Designing a minibinder against a Eubacteriales glutaredoxin

The target is a glutaredoxin from Eubacteriales, and the binder is a 92-residue minibinder. Every structure and effect described here comes from computational prediction, not from measurement.

Target sequence: MKDVLMFMTSWCPYCKKAFSMIDEVRGEKEAYKDVEIVTIDEDKERKYADTFDYYRVPTFYVDGEKVHEGAATIDNIRKVFELAVG

Starting design: SKELEKVLEEGQKAFANMAEKVINKLEAQGKPEKAIAWVDKAAMAFRKETDRYLKTVEERGMAEEEGKEGMRALSSYMISLALEDAEKLLNN

The starting design meets the target with two helices. Binder residues Q12, F15 and A16 on helix 1, with A43, F46 and R47 on helix 2, gather around W11 in a target loop. Binder A19, I23, I36 and V39 cover the neighbouring helical residues P13 and Y14 of the target. Polar contacts complete the site. On helix 1, E20 pairs with target K16, while N24 and E27 engage target K17. On helix 2, D40 pairs with target R56, and R47 with target E42 and D43. Each design below modifies the best binder so far, called the current lead.

1. Q12L and E27I make two helix 1 positions hydrophobic. Q12 lies against target W11, and E27 forms a salt bridge with target K17. If the binder is edited this way, it is predicted to bind far less strongly, so the starting design remains the current lead. The variant cannot be placed reliably on the target. Losing the salt bridge may matter, but either substitution could be responsible.

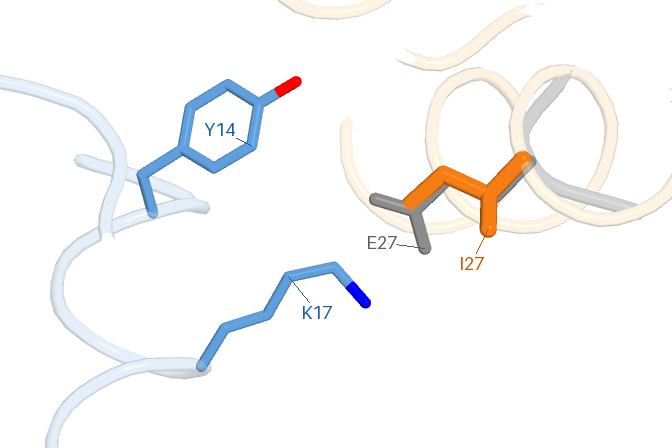
E27I, laid onto the earlier design's pose near target Y14 and K17, with the old side chain gray, the new one orange and target residues blue. In every panel, a dashed line is a polar contact in that particular model; the text follows the consensus of the predictions, so the two can differ.

2. Q12I puts a branched side chain where glutamine meets target W11, and D40T removes the helix 2 carboxylate paired with target R56. In silico, the pair should lower affinity sharply, and it is dropped. No dependable binding arrangement emerges. Threonine cannot replace the charge, and isoleucine may fit poorly beside the tryptophan, but their effects cannot be separated.

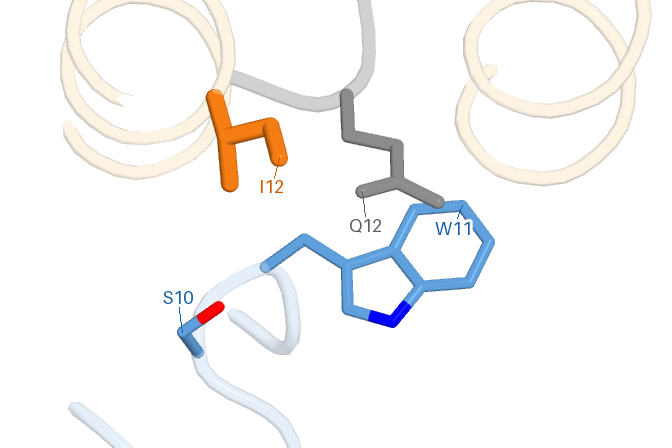
Q12I beside target S10 and W11.

3. E20L replaces the helix 1 glutamate that bridges to target K16, and P32E replaces a helix 2 proline that grazes target Y14. This variant is expected to keep about the affinity of the current lead, and is not adopted. L20 rests against target P13 and K17, while E32 stays peripheral. New nonpolar contact may offset the lost salt bridge.

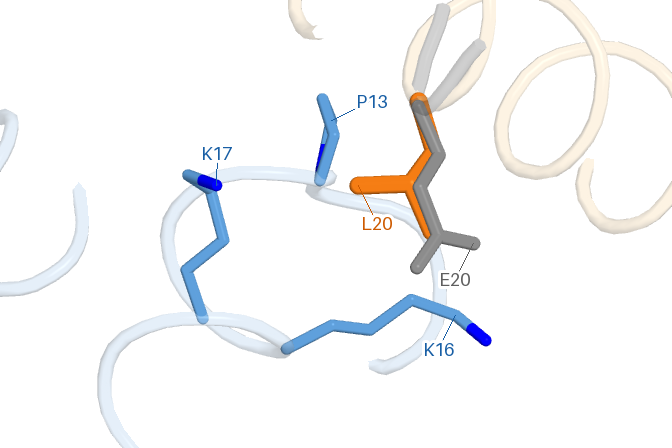
E20L with target P13, K16 and K17.

4. A16G on helix 1 and F46Y on helix 2 alter two residues that touch target W11. Following these substitutions, the binder is predicted to bind more strongly and becomes the current lead. G16 has little contact with the tryptophan, while Y46 still lies against it. Removing a methyl group may give the indole ring room, or the added hydroxyl may suit its surroundings. The contacts do not show which helps.

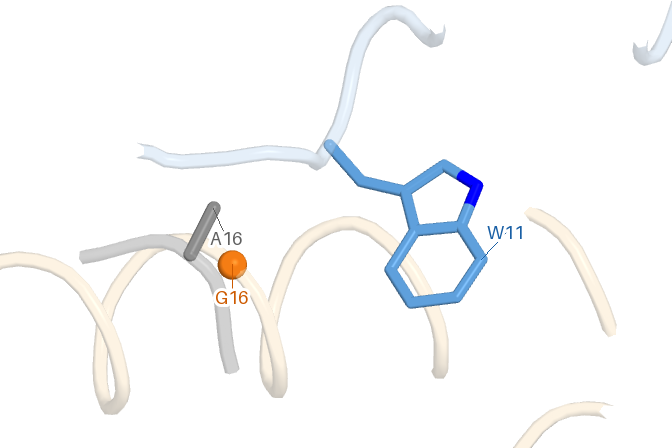
A16G next to target W11.

5. A35F puts a large aromatic ring on helix 2, where alanine only brushes target Y14. Carrying A35F, the modelled complex appears far less stable than the current lead, so alanine stays. The binder no longer has a well-defined position on the target. Perhaps the ring crowds the tyrosine or the binder's own helices: a light contact need not mean there is space to fill.

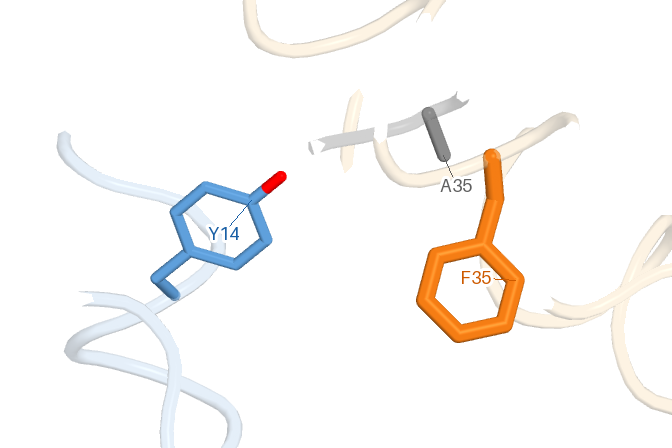
A35F near target Y14.

6. A43M lengthens a helix 2 side chain that sits against target W11. If the binder takes this substitution, it is expected to bind more strongly, and this design becomes the current lead. M43 keeps the tryptophan contact and also reaches target C12. Flexible and nonpolar, methionine probably follows the loop surface into space that alanine leaves empty.

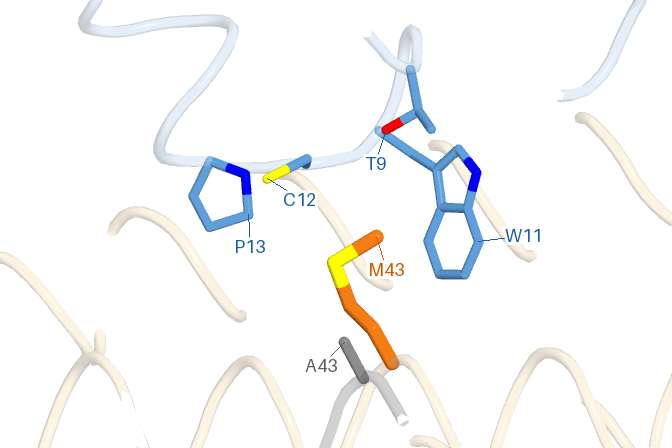
A43M with target T9, W11, C12 and P13.

7. N17D gives a negative charge to a helix 1 residue that, in the current lead, hydrogen bonds to target K16. In silico, this should leave affinity about the same, and N17 is retained. D17 forms a salt bridge with the same lysine. Water competes for charged groups, which may be why the bridge is worth no more than the hydrogen bond.

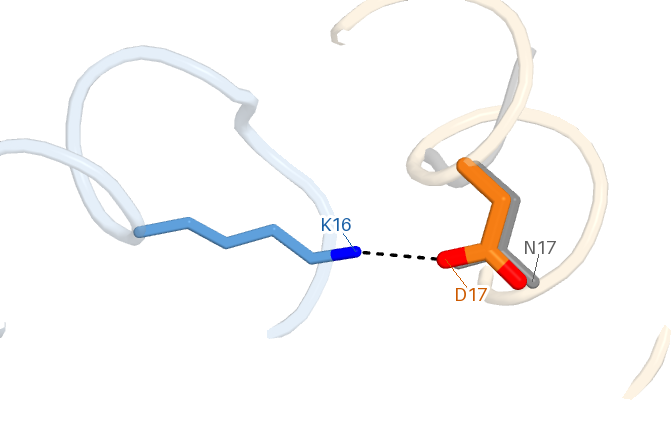
N17D beside target K16.

8. F15I replaces a helix 1 ring that touches target W11, and D40E lengthens the helix 2 acid paired with target R56. The variant is predicted to roughly match the current lead in affinity, and neither substitution is kept. I15 still meets the tryptophan, and E40 keeps the bridge while lying against the arginine. Elsewhere, binder E20 gains packing with target K16 as binder N17 loses its hydrogen bond there. Both replacements seem to preserve the roles of the old residues.

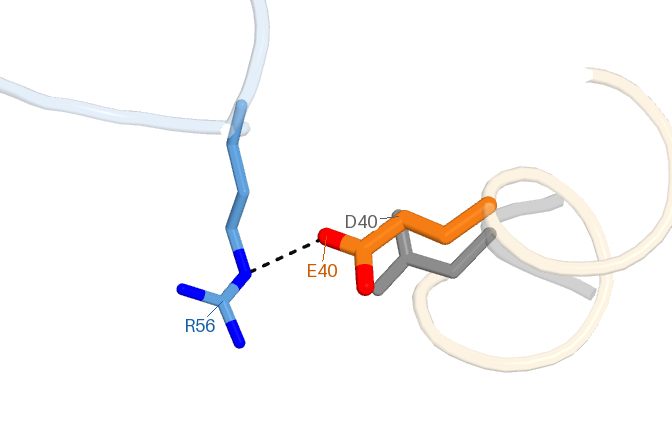
D40E beside target R56.

9. I23Y enlarges a helix 1 residue nestled among target P13, Y14 and K17, while R47Q neutralises the helix 2 arginine that bridges to target E42 and D43. Following these substitutions, predicted binding is far weaker, and the current lead stands. The variant's placement is too uncertain for contacts to be read. Crowding by tyrosine and loss of the charge pairs are both plausible causes.

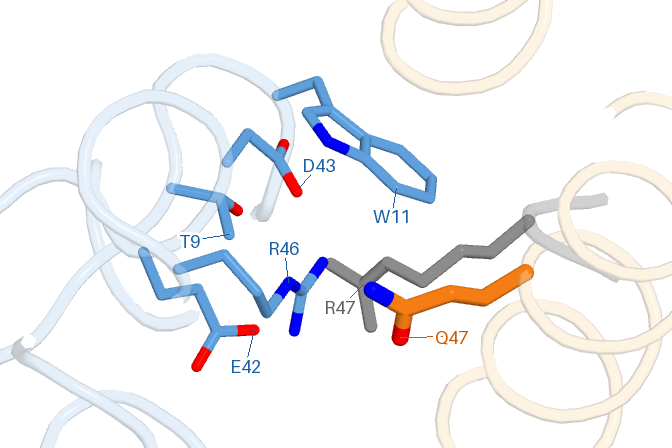
R47Q with target T9, W11, E42, D43 and R46.

10. A19P introduces proline into helix 1, where alanine contacts target P13. With A19P, the computed complex appears less stable than the current lead, and the substitution is discarded. P19 still touches target P13, but binder N24 loses its hydrogen bond to target K17. Proline lacks the backbone amide hydrogen that a helix uses, so it may distort helix 1 and shift residues further along.

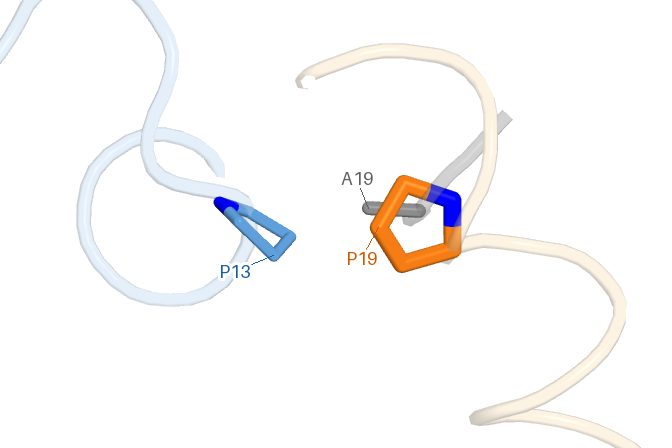
A19P next to target P13.

11. V39H places an imidazole ring on helix 2, where valine lies against target P13 and Y14. If edited this way, the binder is predicted to bind more strongly, making it the current lead. H39 keeps both partners. Binder E20 now touches target P13, binder M43 reaches target V57, and binder D51 forms a salt bridge with target R46. Meanwhile, binder N17 loses its hydrogen bond to target K16, and binder I23 leaves target K17. These scattered changes suggest that the ring seats the binder a little differently.

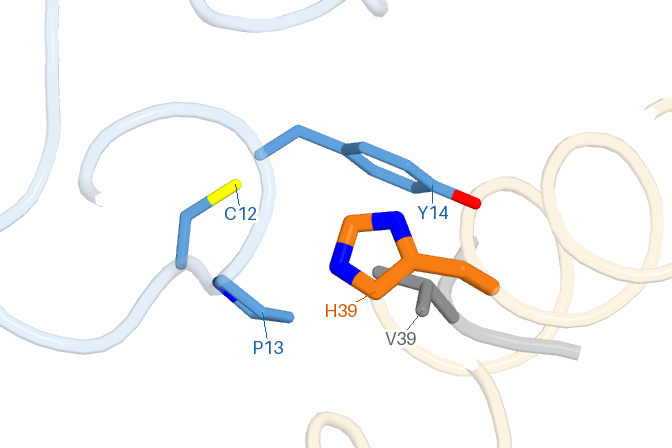
V39H with target C12, P13 and Y14.

12. M44A shortens a helix 2 residue that has no consistent contact with the target. In silico, it should make little difference to affinity, and M44 stays. Alanine finds no lasting partner either, so this side chain probably contributes little to the interface of the current lead.

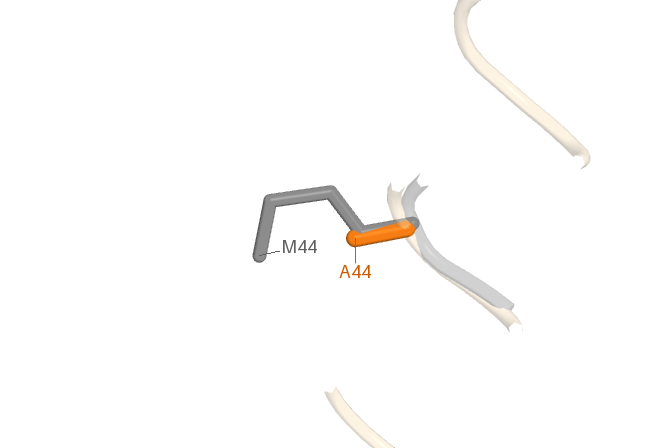
M44A, with no target residue near enough to be drawn.

13. I23V trims a carbon from the helix 1 residue now touching target P13 and Y14. The I23V variant is expected to bind about as well as the current lead, and is not carried forward. V23 keeps the tyrosine contact but no longer reaches the proline. A smaller branched hydrophobe apparently does enough here.

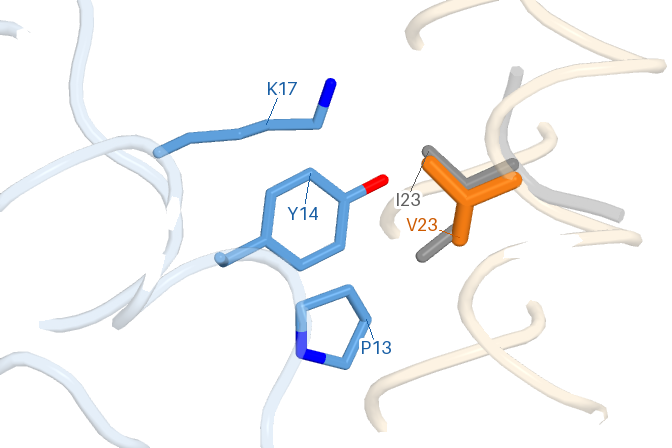
I23V with target P13, Y14 and K17.

14. E27N removes the helix 1 charge paired with target K17, and A35P puts proline into helix 2 at the fringe of target Y14. Following both substitutions, the binder is computed to bind far more weakly, and neither is kept. No trustworthy arrangement of the complex is found. The lost salt bridge, a disturbed helix 2 backbone, or both could account for this.

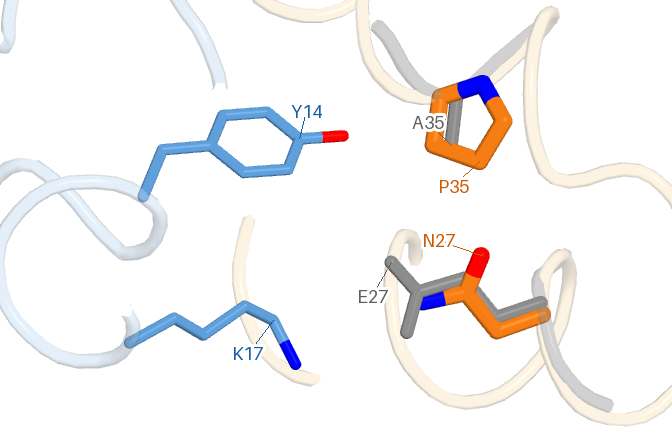
E27N and A35P, laid onto the earlier design's pose near target Y14 and K17.

15. E20W and I36W add a tryptophan to each helix. E20 touches target P13 and bridges to target K16, while I36 contacts target Y14 and A71 and makes a backbone hydrogen bond to that tyrosine. Carrying both, the modelled complex appears more stable, and this design becomes the current lead. W20 spreads over target P13, K16 and K17. W36 keeps the isoleucine's contacts and adds target R56 and G70. Binder I23 regains target K17, and binder A35 gains a backbone hydrogen bond to target Y14, although binder M43 and D51 lose target V57 and R46, respectively. Broad rings may suit the nonpolar stretches of lysine and arginine side chains, but neither tryptophan can be credited alone.

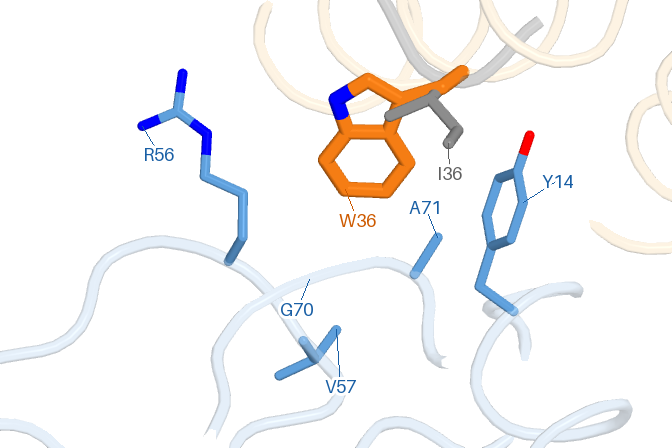
I36W with target Y14, R56, V57, G70 and A71.

16. Q12L, now on its own, replaces the helix 1 glutamine lying against target W11. If the binder carries this substitution, it is predicted to bind far less strongly, so Q12 stays. L12 still touches the tryptophan, but binder F15, A19 and I23 lose their contacts with target W11, P13 and K17, respectively. This suggests that glutamine helps seat helix 1 in a way that branched hydrophobes do not, which could also contribute to the losses in designs 1 and 2.

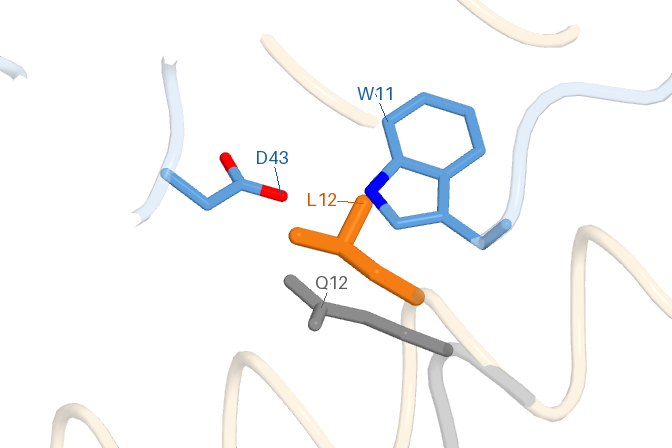
Q12L with target W11 and D43.

The best binder overall is design 15, which carries A16G, E20W, I36W, V39H, A43M and F46Y. It is predicted to bind far more strongly than the starting design, and its interface is modelled with confidence.

Final design: SKELEKVLEEGQKAFGNMAWKVINKLEAQGKPEKAWAWHDKAMMAYRKETDRYLKTVEERGMAEEEGKEGMRALSSYMISLALEDAEKLLNN

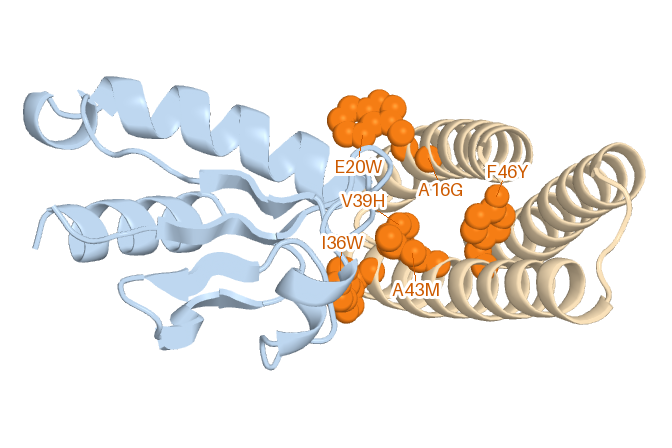
The whole final complex, with the target pale blue, the binder pale orange and side chains that differ from the start as orange spheres.

The predictions favor a binder that surrounds target W11 and covers target P13 and Y14. Around the tryptophan, they favor glutamine at binder position 12, a hydrophobe at 15, and methionine at 43, long enough to reach target C12. Glycine at 16 and tyrosine at 46 are supported as a pair. Over the proline and tyrosine, they favor alanine at 19 and 35, isoleucine or valine at 23, and histidine at 39. Tryptophans at 20 and 36, also supported only together, broaden the covered surface.

The favored design also keeps its polar partners: N24 and E27 for target K17, an acid at 40 for target R56, and R47 for target E42 and D43, despite the like charge of target R46 nearby. Every design that removes the charge at 27, 40 or 47 is predicted to bind far more weakly, though each has a second substitution that could be to blame. The charge at 20, by contrast, appears replaceable. The predictions argue against leucine, and possibly isoleucine, at 12, a bulky ring at 35, and proline at 19, with less certain warnings against proline at 35 and tyrosine at 23.